Client: Which surface of ferredoxin does this 81-residue minibinder cover?

The target sequence is MNYNRVLLIHFHYTLLMELVPVKYERHIFVCVNEREEGDCCANRGSDDILMALRNHVNSKGLMHRYNVSKSKCLGHCAFGPTIAIYPDGFIFRRVTLDDTKKIIEEFLK

The starting binder is GSYSFSNEEILLRALEALGFSLSDFSPSQLEHIREAGANRRRQVEDDGDSEEEVVRFVDSQFRYMLEGYANDPEFRALHAQ

Predicted starting complex, target first:
């Protein structure tokens, strides 16, 4: 690739991968993976867990500090519902709706 | 279509289902609830989800906040007024 021309440099620059820091203090991924066969988090009520965590973060005005995203399989669907929390580096398995209160208290205040 | 609902319609239905009226909440509480509903709708629509999903998530957000203001002293203290 030739970088000596201004036009080529402009077009090439727009194609470069960028590195930016993660902006959230915590990012939770809730497995909502669906399968017709085998175990999946969606069949075990992961959607309600997603809503509970999202509703808290939104109502407290914390969406700029904390993010709660849907995810496909996190590798633990046999033990679903599962969530992953970063940067802490934890997987929670067999999460119930009542457990969301503990997660909020420990991680999303 | 005929199954599209505004956030205000979803809010009024949530109030009725929970046995509340708009007068049970202050103007600042209702502003907060309505803003949260708008944030949720935008998020779910940006995910590309169906209108049925939009209604479900917005309804859930509204019920969470209505019950919080009505029944949870910690919620009220945190969002005072």
């Amino acid at each position: 690739m030739n970088y000596n021309r201004v036009l080529l440099i402009h077009f090439h620059y727009t194609l470069l991968m960028e590195l930016v820091p993660v902006k959230y203090e915590r990012h939770i991924f809730v497995c909502v993976n669906e399968r017709e066969e085998g175990d999946c988090c969606a069949n075990r009520g992961s959607d309600d867990i997603l809503m509970a965590l999202r509703n808290h973060v939104n109502s407290k005005g914390l969406m700029h500090r904390y993010n709660v995203s849907k995810s496909k399989c996190l590798g633990h669907c046999a033990f679903g519902p599962t969530i992953a929390i970063y940067p802490d580096g934890f997987i929670f398995r067999r999460v119930t709706l009542d457990d969301t209160k503990k997660i909020i208290e420990e991680f999303l205040k | 279509g005929s199954y599209s609902f505004s956030n205000e319609e979803i809010l009024l239905r949530a109030l009725e289902a929970l046995g509340f009226s708009l007068s049970d909440f202050s103007p600042s509480q209702l502003e907060h609830i309505r803003e949260a509903g708008a944030n949720r709708r935008r998020q779910v629509e940006d995910d590309g989800d169906s209108e049925e999903e939009v209604v479900r998530f917005v309804d859930s957000q509204f019920r969470y906040m209505l019950e919080g203001y009505a029944n949870d002293p910690e919620f009220r203290a945190l969002h005072a007024q």

Consultant: Mainly a helical face running from target D47 to K60, plus nearby loop and strand residues such as M63 and K70. Binder helices 2 and 3 cover most of it, and helix 4 reaches target S59 and K60. All structures and binding outcomes here are computed, and none has been measured.

Client: Trial 1 is Y64Q. Does the binder bind better with it?

Consultant: No, it is predicted to bind far worse. Binder Y64, in helix 3, lies against target N55, H56 and S59, and with glutamine no reliable binding arrangement emerges. The broad ring probably supplies packing that a flexible amide cannot. The starting design remains the template, meaning the best design so far.

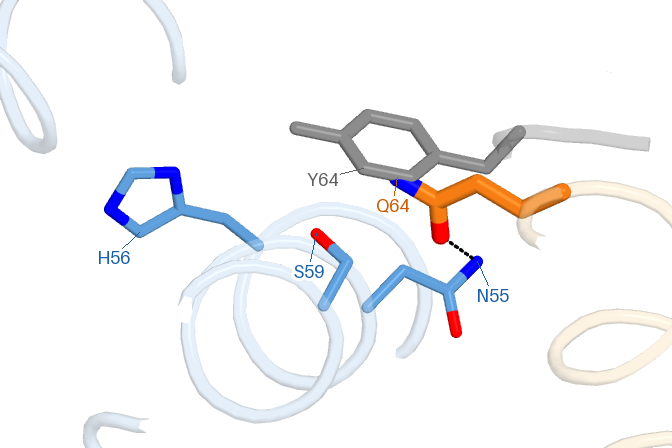
Y64Q beside target N55, H56 and S59, with the old side chain gray, the new one orange and target residues blue. Here and below, any dashes link polar atoms that lie close in one sampled model; only those that persist from model to model count as bonds in the text.

Client: Trial 2 is N39Y/Q61L. Is binding stronger or weaker?

Consultant: Much stronger, by prediction. In binder helix 2, Y39 trades a hydrogen bond to target N58 for packing against N58 and M63. In helix 3, L61 keeps the contact with target N55 but gives up those with N58. Added nonpolar contact plausibly outweighs the lost hydrogen bonds, though neither substitution can be credited alone. Both enter the template.

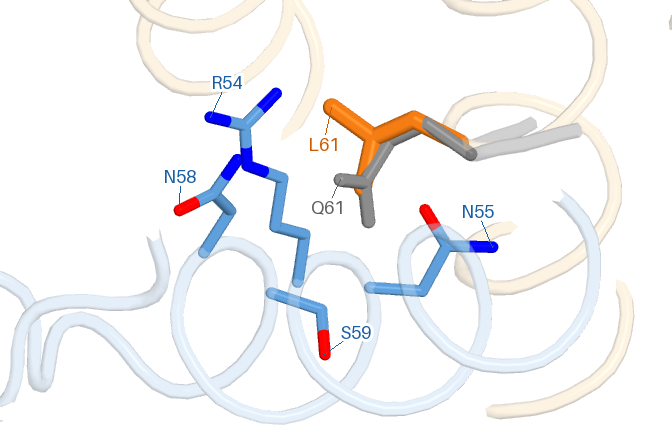
Q61L with target R54, N55, N58 and S59.

Client: Does D47Q, in trial 3, compromise binding relative to that template?

Consultant: Yes, predicted binding suffers badly. Binder D47, in helix 2, forms a salt bridge with target R54 and rests against K70. The glutamine variant cannot be placed with confidence, which suggests that this basic patch needs a negative partner. D47 stays.

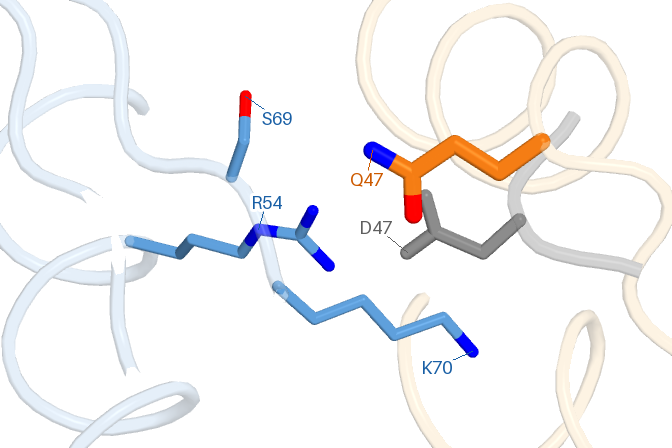
D47Q with target R54, S69 and K70.

Client: Does R40Q/L61D improve binding in trial 4?

Consultant: No, the prediction is far worse. Binder R40 hydrogen-bonds to target N55 and the backbone of R54, while binder L61 sits against N55. The variant has no dependable pose. Burying a charge in place of leucine could be costly, but this trial cannot separate the two substitutions. The template stands.

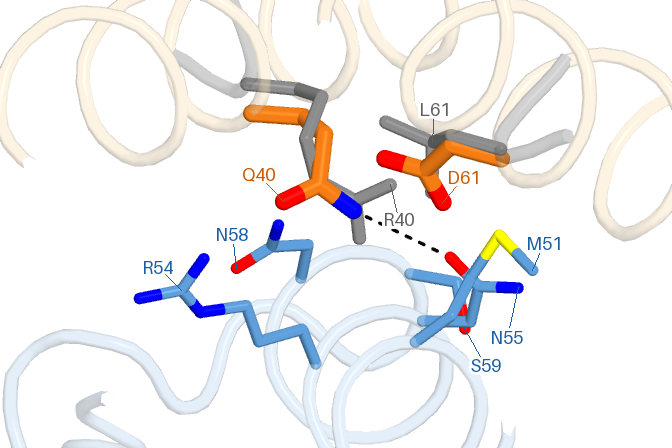
R40Q/L61D with target M51, R54, N55, N58 and S59.

Client: Which word fits binding with Y64G in trial 5, stronger or weaker?

Consultant: Weaker, by a large predicted margin. The binder settles differently, and G64 only grazes target N58 and S59, where tyrosine covers N55, H56 and S59. Glycine removes the packing surface and may also loosen helix 3. Y64 is kept.

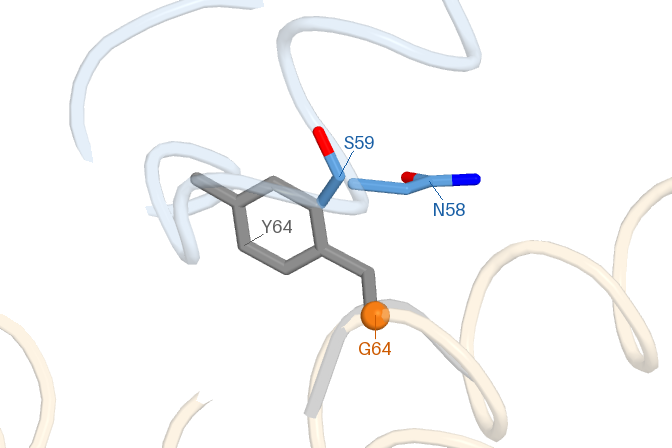
Y64G with target N58 and S59, the old binder laid onto the new pose.

Client: Does Y69F compromise binding in trial 6?

Consultant: No, it is predicted to match the template. Neither ring at this helix 3 position makes a lasting target contact, so the hydroxyl seems to matter little. Binder H79 gains a hydrogen bond to the backbone of target S59 without evident benefit, and Y69 stays.

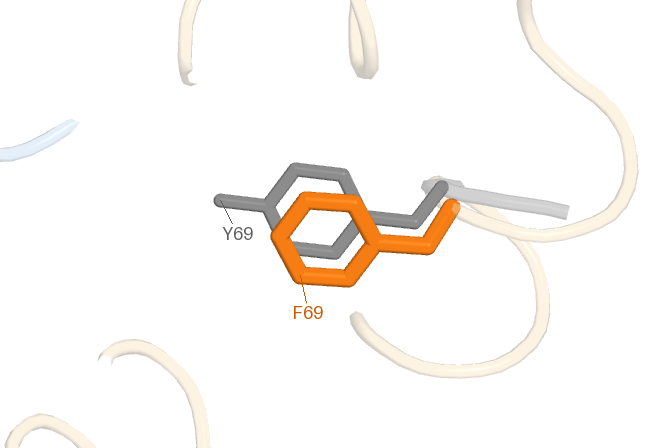
Y69F, with no target residue close enough to draw.

Client: Trial 7 is R40V/Q43W. Does it bind better?

Consultant: No, it is modelled as far worse. In the template, binder R40 hydrogen-bonds to target R54 and N55, and binder Q43 lies along R54 and hydrogen-bonds to N58. The variant finds no convincing placement. Valine cannot make those side-chain bonds and tryptophan may crowd the site, so either could be responsible. Neither is kept.

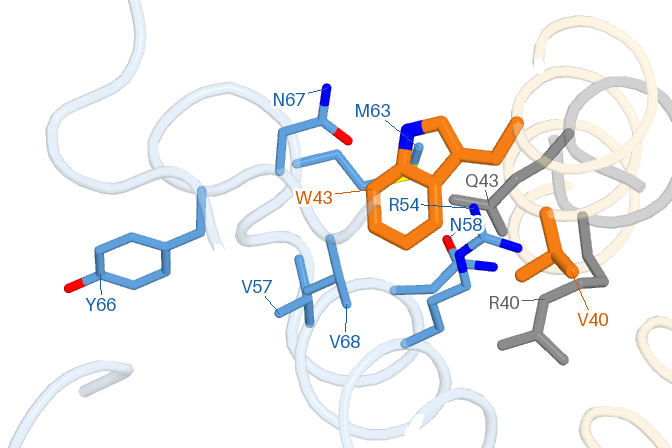
R40V/Q43W with target residues including R54, N58 and M63.

Client: Is binding stronger or weaker with D47P in trial 8?

Consultant: Much weaker in the prediction. Proline loses the salt bridge to target R54 and the contact with K70, and binder Q43 also stops packing against R54. A new salt bridge from binder E53 to target K70 does not make up the difference. Lost charge is again a likely cause, and proline may distort helix 2 as well. The template keeps D47.

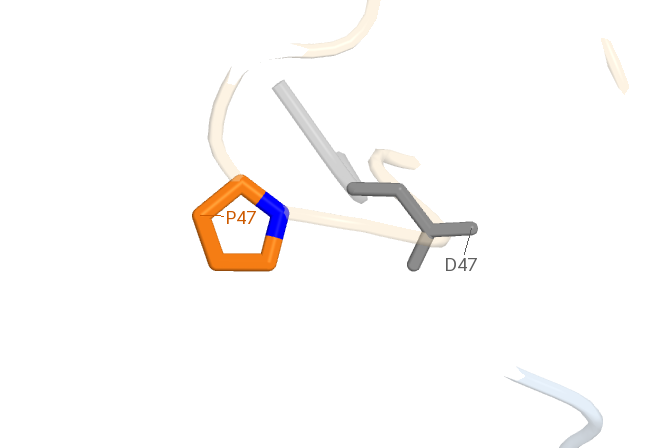
D47P, the old binder laid onto the new pose, with no target residue near enough to draw.

Client: Does D47E/M65R set binding back in trial 9?

Consultant: No, predicted binding is about equal. Binder E47 preserves the salt bridge to target R54 and the contact with K70, consistent with charge mattering more than length. In helix 3, R65 touches target S59 as methionine does and adds hydrogen bonds to N58 and S59. Binder R40 and Y64 each lose a contact, however, perhaps offsetting that gain. The template is unchanged.

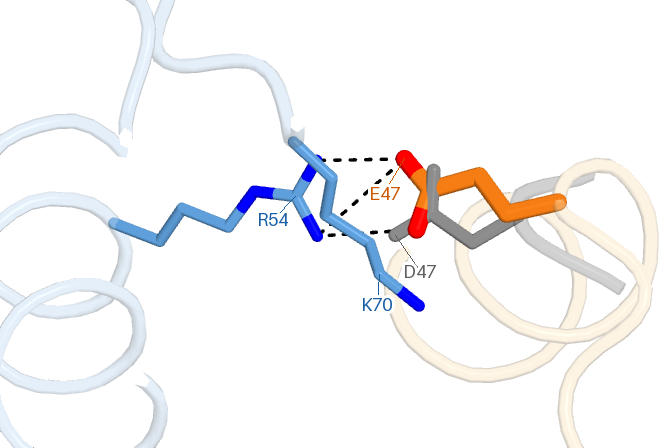
D47E with target R54 and K70.

Client: Does the binder do better with L78E in trial 10?

Consultant: No, it is expected to bind about the same. In helix 4, E78 keeps leucine's packing against target K60 and adds a salt bridge to it. Such pairs often gain little when water competes for both charges, which may apply here. L78 stays.

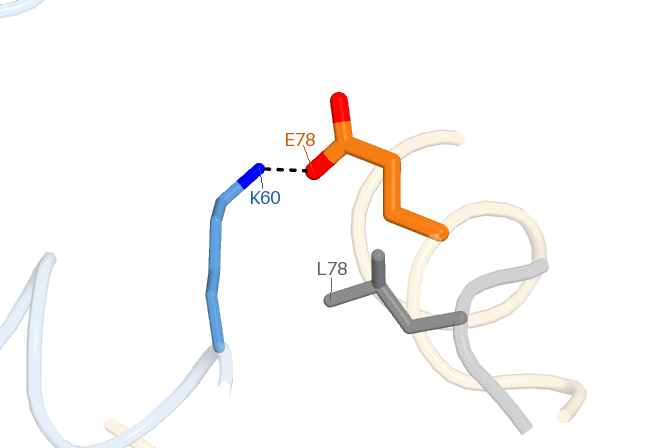
L78E with target K60.

Client: Trial 11 is L78I. Stronger or weaker?

Consultant: Weaker, as computed, so it is not adopted. Both side chains rest against target K60, and the contacts do not explain the drop.

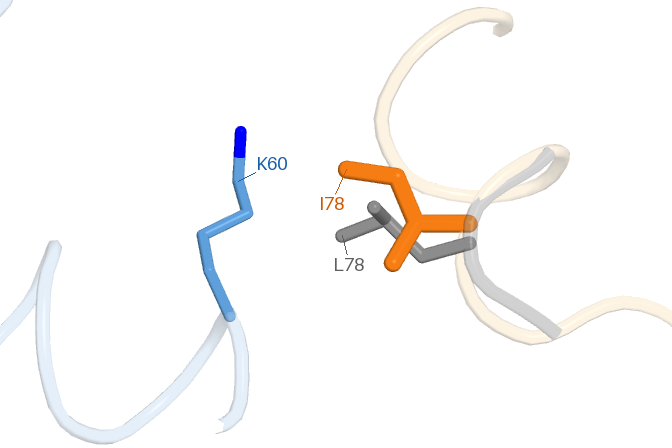
L78I with target K60.

Client: Does R40Q alone compromise binding in trial 12?

Consultant: No, it is a predicted improvement and joins the template. Binder Q40 keeps the hydrogen bond to target N55 and exchanges the one to the R54 backbone for one to N58. Binder R56 gains a salt bridge with target D48 and binder F57 regains target L50, although binder Y64 loses target H56. A neutral amide may suit these asparagines while removing positive charge near target R54. This also points to L61D as the likely problem in trial 4.

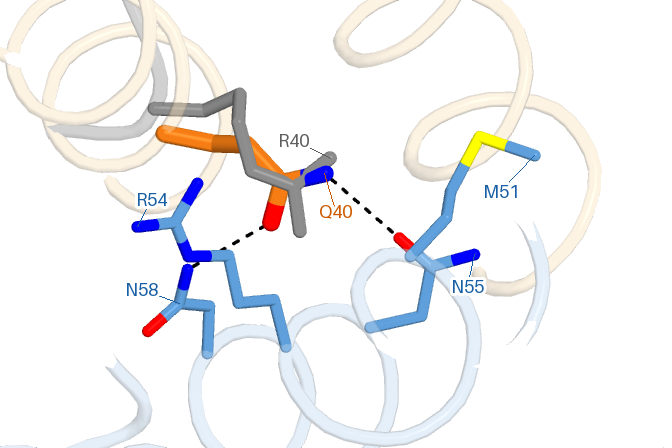
R40Q with target M51, R54, N55 and N58.

Client: Trial 13 puts L78I on this new template. Is binding better?

Consultant: No, it is predicted to be about the same. Isoleucine again touches target K60 just as leucine does. Its earlier penalty does not recur, so any preference between them seems to depend on context. L78 remains.

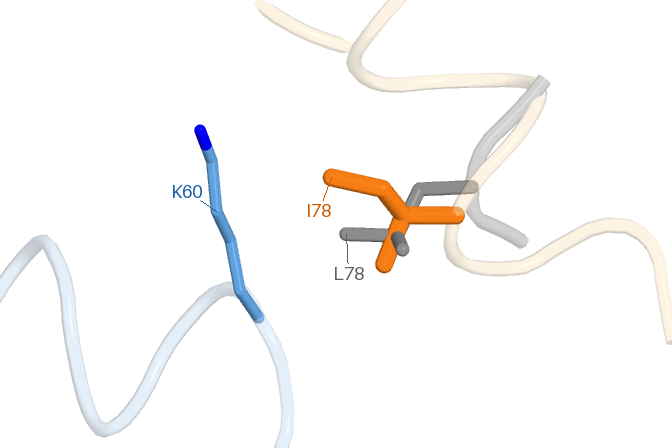
L78I beside target K60.

Client: Is D47E/L61A, in trial 14, stronger or weaker?

Consultant: Far weaker in the model. Binder E47 holds on to target R54 and K70, but A61 scarcely reaches target N55, whereas leucine covers N55 and S59. Binder Q40 loses its hydrogen bonds to target N55 and N58, and binder R56 switches from target D48 to target D47. Lost bulk at position 61 is the likelier cause, since E47 is tolerated in trial 9, but neither substitution is tested alone. Both are dropped.

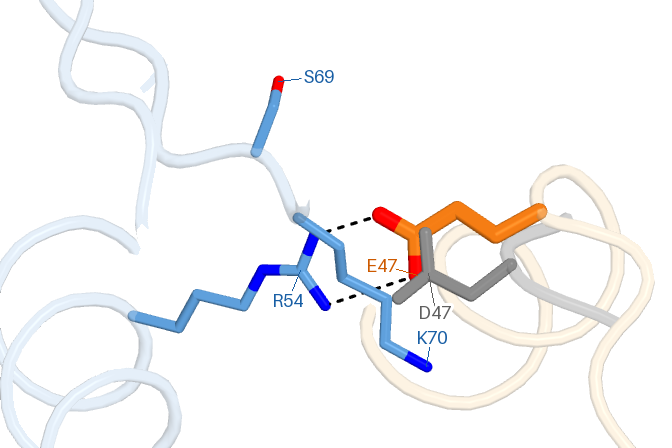
D47E with target R54, S69 and K70.

Client: Does F75K compromise binding in trial 15?

Consultant: No, it matches the template in the prediction. Binder F75, in helix 4, lies against target S59 and K60. Lysine makes no persistent contact, and binder L78 also lets go of K60, so this packing appears dispensable. The template keeps F75.

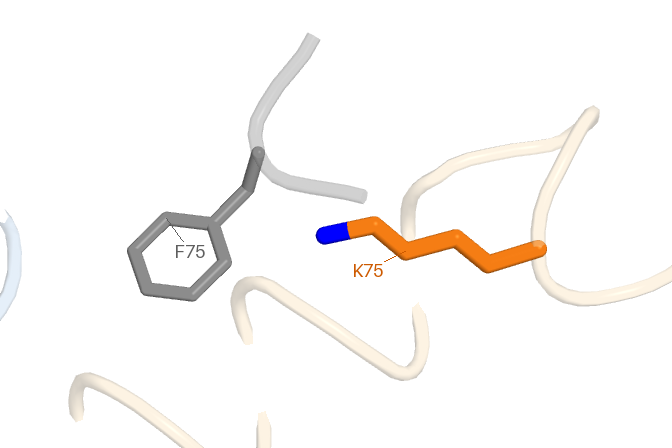
F75K, the old binder laid onto the new pose, with no target residue close enough to show.

Client: Does E74Q/F75I bind better in trial 16?

Consultant: No, computed binding is about the same. Binder position 74 has no stable target contact before or after. I75 loses the ring's contacts with target S59 and K60, and binder L78 again leaves K60. This supports a minor role for helix 4, and the template stays as it is.

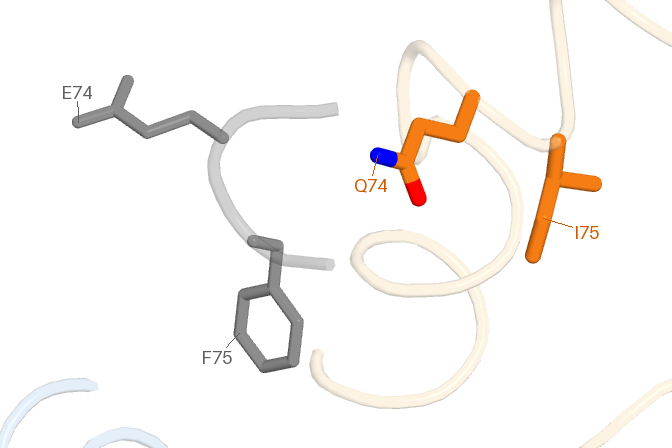
E74Q/F75I, the old binder laid onto the new pose, with no target residue within drawing range.

Client: Trial 17 is Y39R/F57L. Stronger or weaker?

Consultant: Predicted binding is much weaker. Binder R39 still lies against target N58 and M63, while L57, in helix 3, keeps target M51 but loses L50. The salt bridge from binder R56 to target D48 also goes. Arginine may be a poorer partner for methionine, or leucine too small for its patch, but the two effects cannot be separated. Both aromatic residues stay.

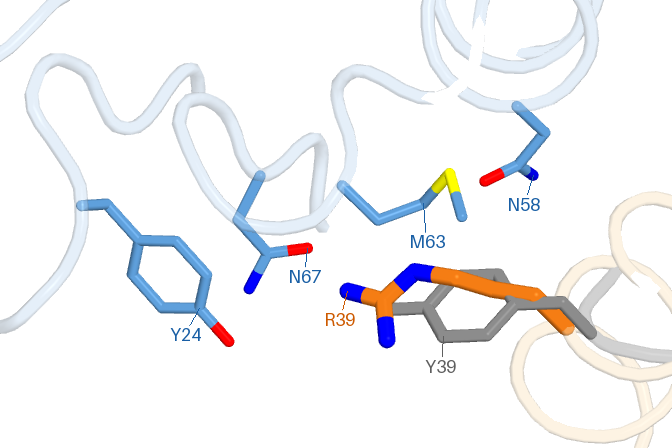
Y39R with target Y24, N58, M63 and N67.

Client: Does L61F/L78K compromise binding in trial 18?

Consultant: Yes, severely, according to the prediction. Binder F61 touches target N58 as well as N55 and S59, but binder S60 loses its packing against target M51 and binder R56 its bridge to target D48. K78 replaces packing with a positive charge near target K60, which binder F75 also leaves. Crowding by the ring, charge repulsion or both could be responsible. Neither substitution is kept.

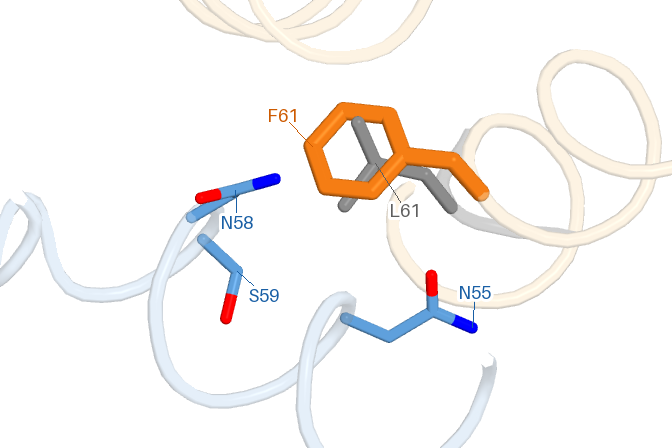
L61F with target N55, N58 and S59.

Client: Which design is best overall?

Consultant: The template from trial 12, carrying N39Y/R40Q/Q61L. It is predicted to bind far better than the start, with a confidently modelled interface.

Its sequence is GSYSFSNEEILLRALEALGFSLSDFSPSQLEHIREAGAYQRRQVEDDGDSEEEVVRFVDSLFRYMLEGYANDPEFRALHAQ

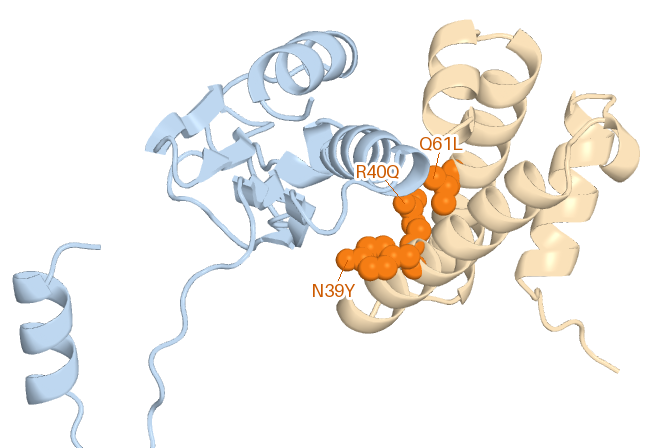
The whole final complex, with the target pale blue, the binder pale orange and the side chains of N39Y/R40Q/Q61L as orange spheres.

Client: What does this target want from a binder?

Consultant: The predictions favor close packing over target N55 and S59, supplied by tyrosine at binder position 64 and leucine at 61. On either side, the best design has aromatic rings, with binder Y39 against target N58 and M63, and binder F57 against target L50 and M51. The evidence for positions 39, 57 and 61 comes only from paired substitutions.

Among polar contacts, they favor glutamine at binder position 40, bonding to target N55 and N58, with binder Q43 alongside. They also favor an acidic residue at binder position 47, facing target R54 and K70.

They argue against shrinking binder Y64 or removing the charge at 47. Variants with a charged, tiny or bulkier residue at 61 also fare poorly, as does R40V/Q43W. Binder positions 69, 74 and 75 tolerate the changes tried, and extra polar contacts at 65 or 78 bring no clear predicted gain. A positive charge at 78, next to target K60, is probably best avoided.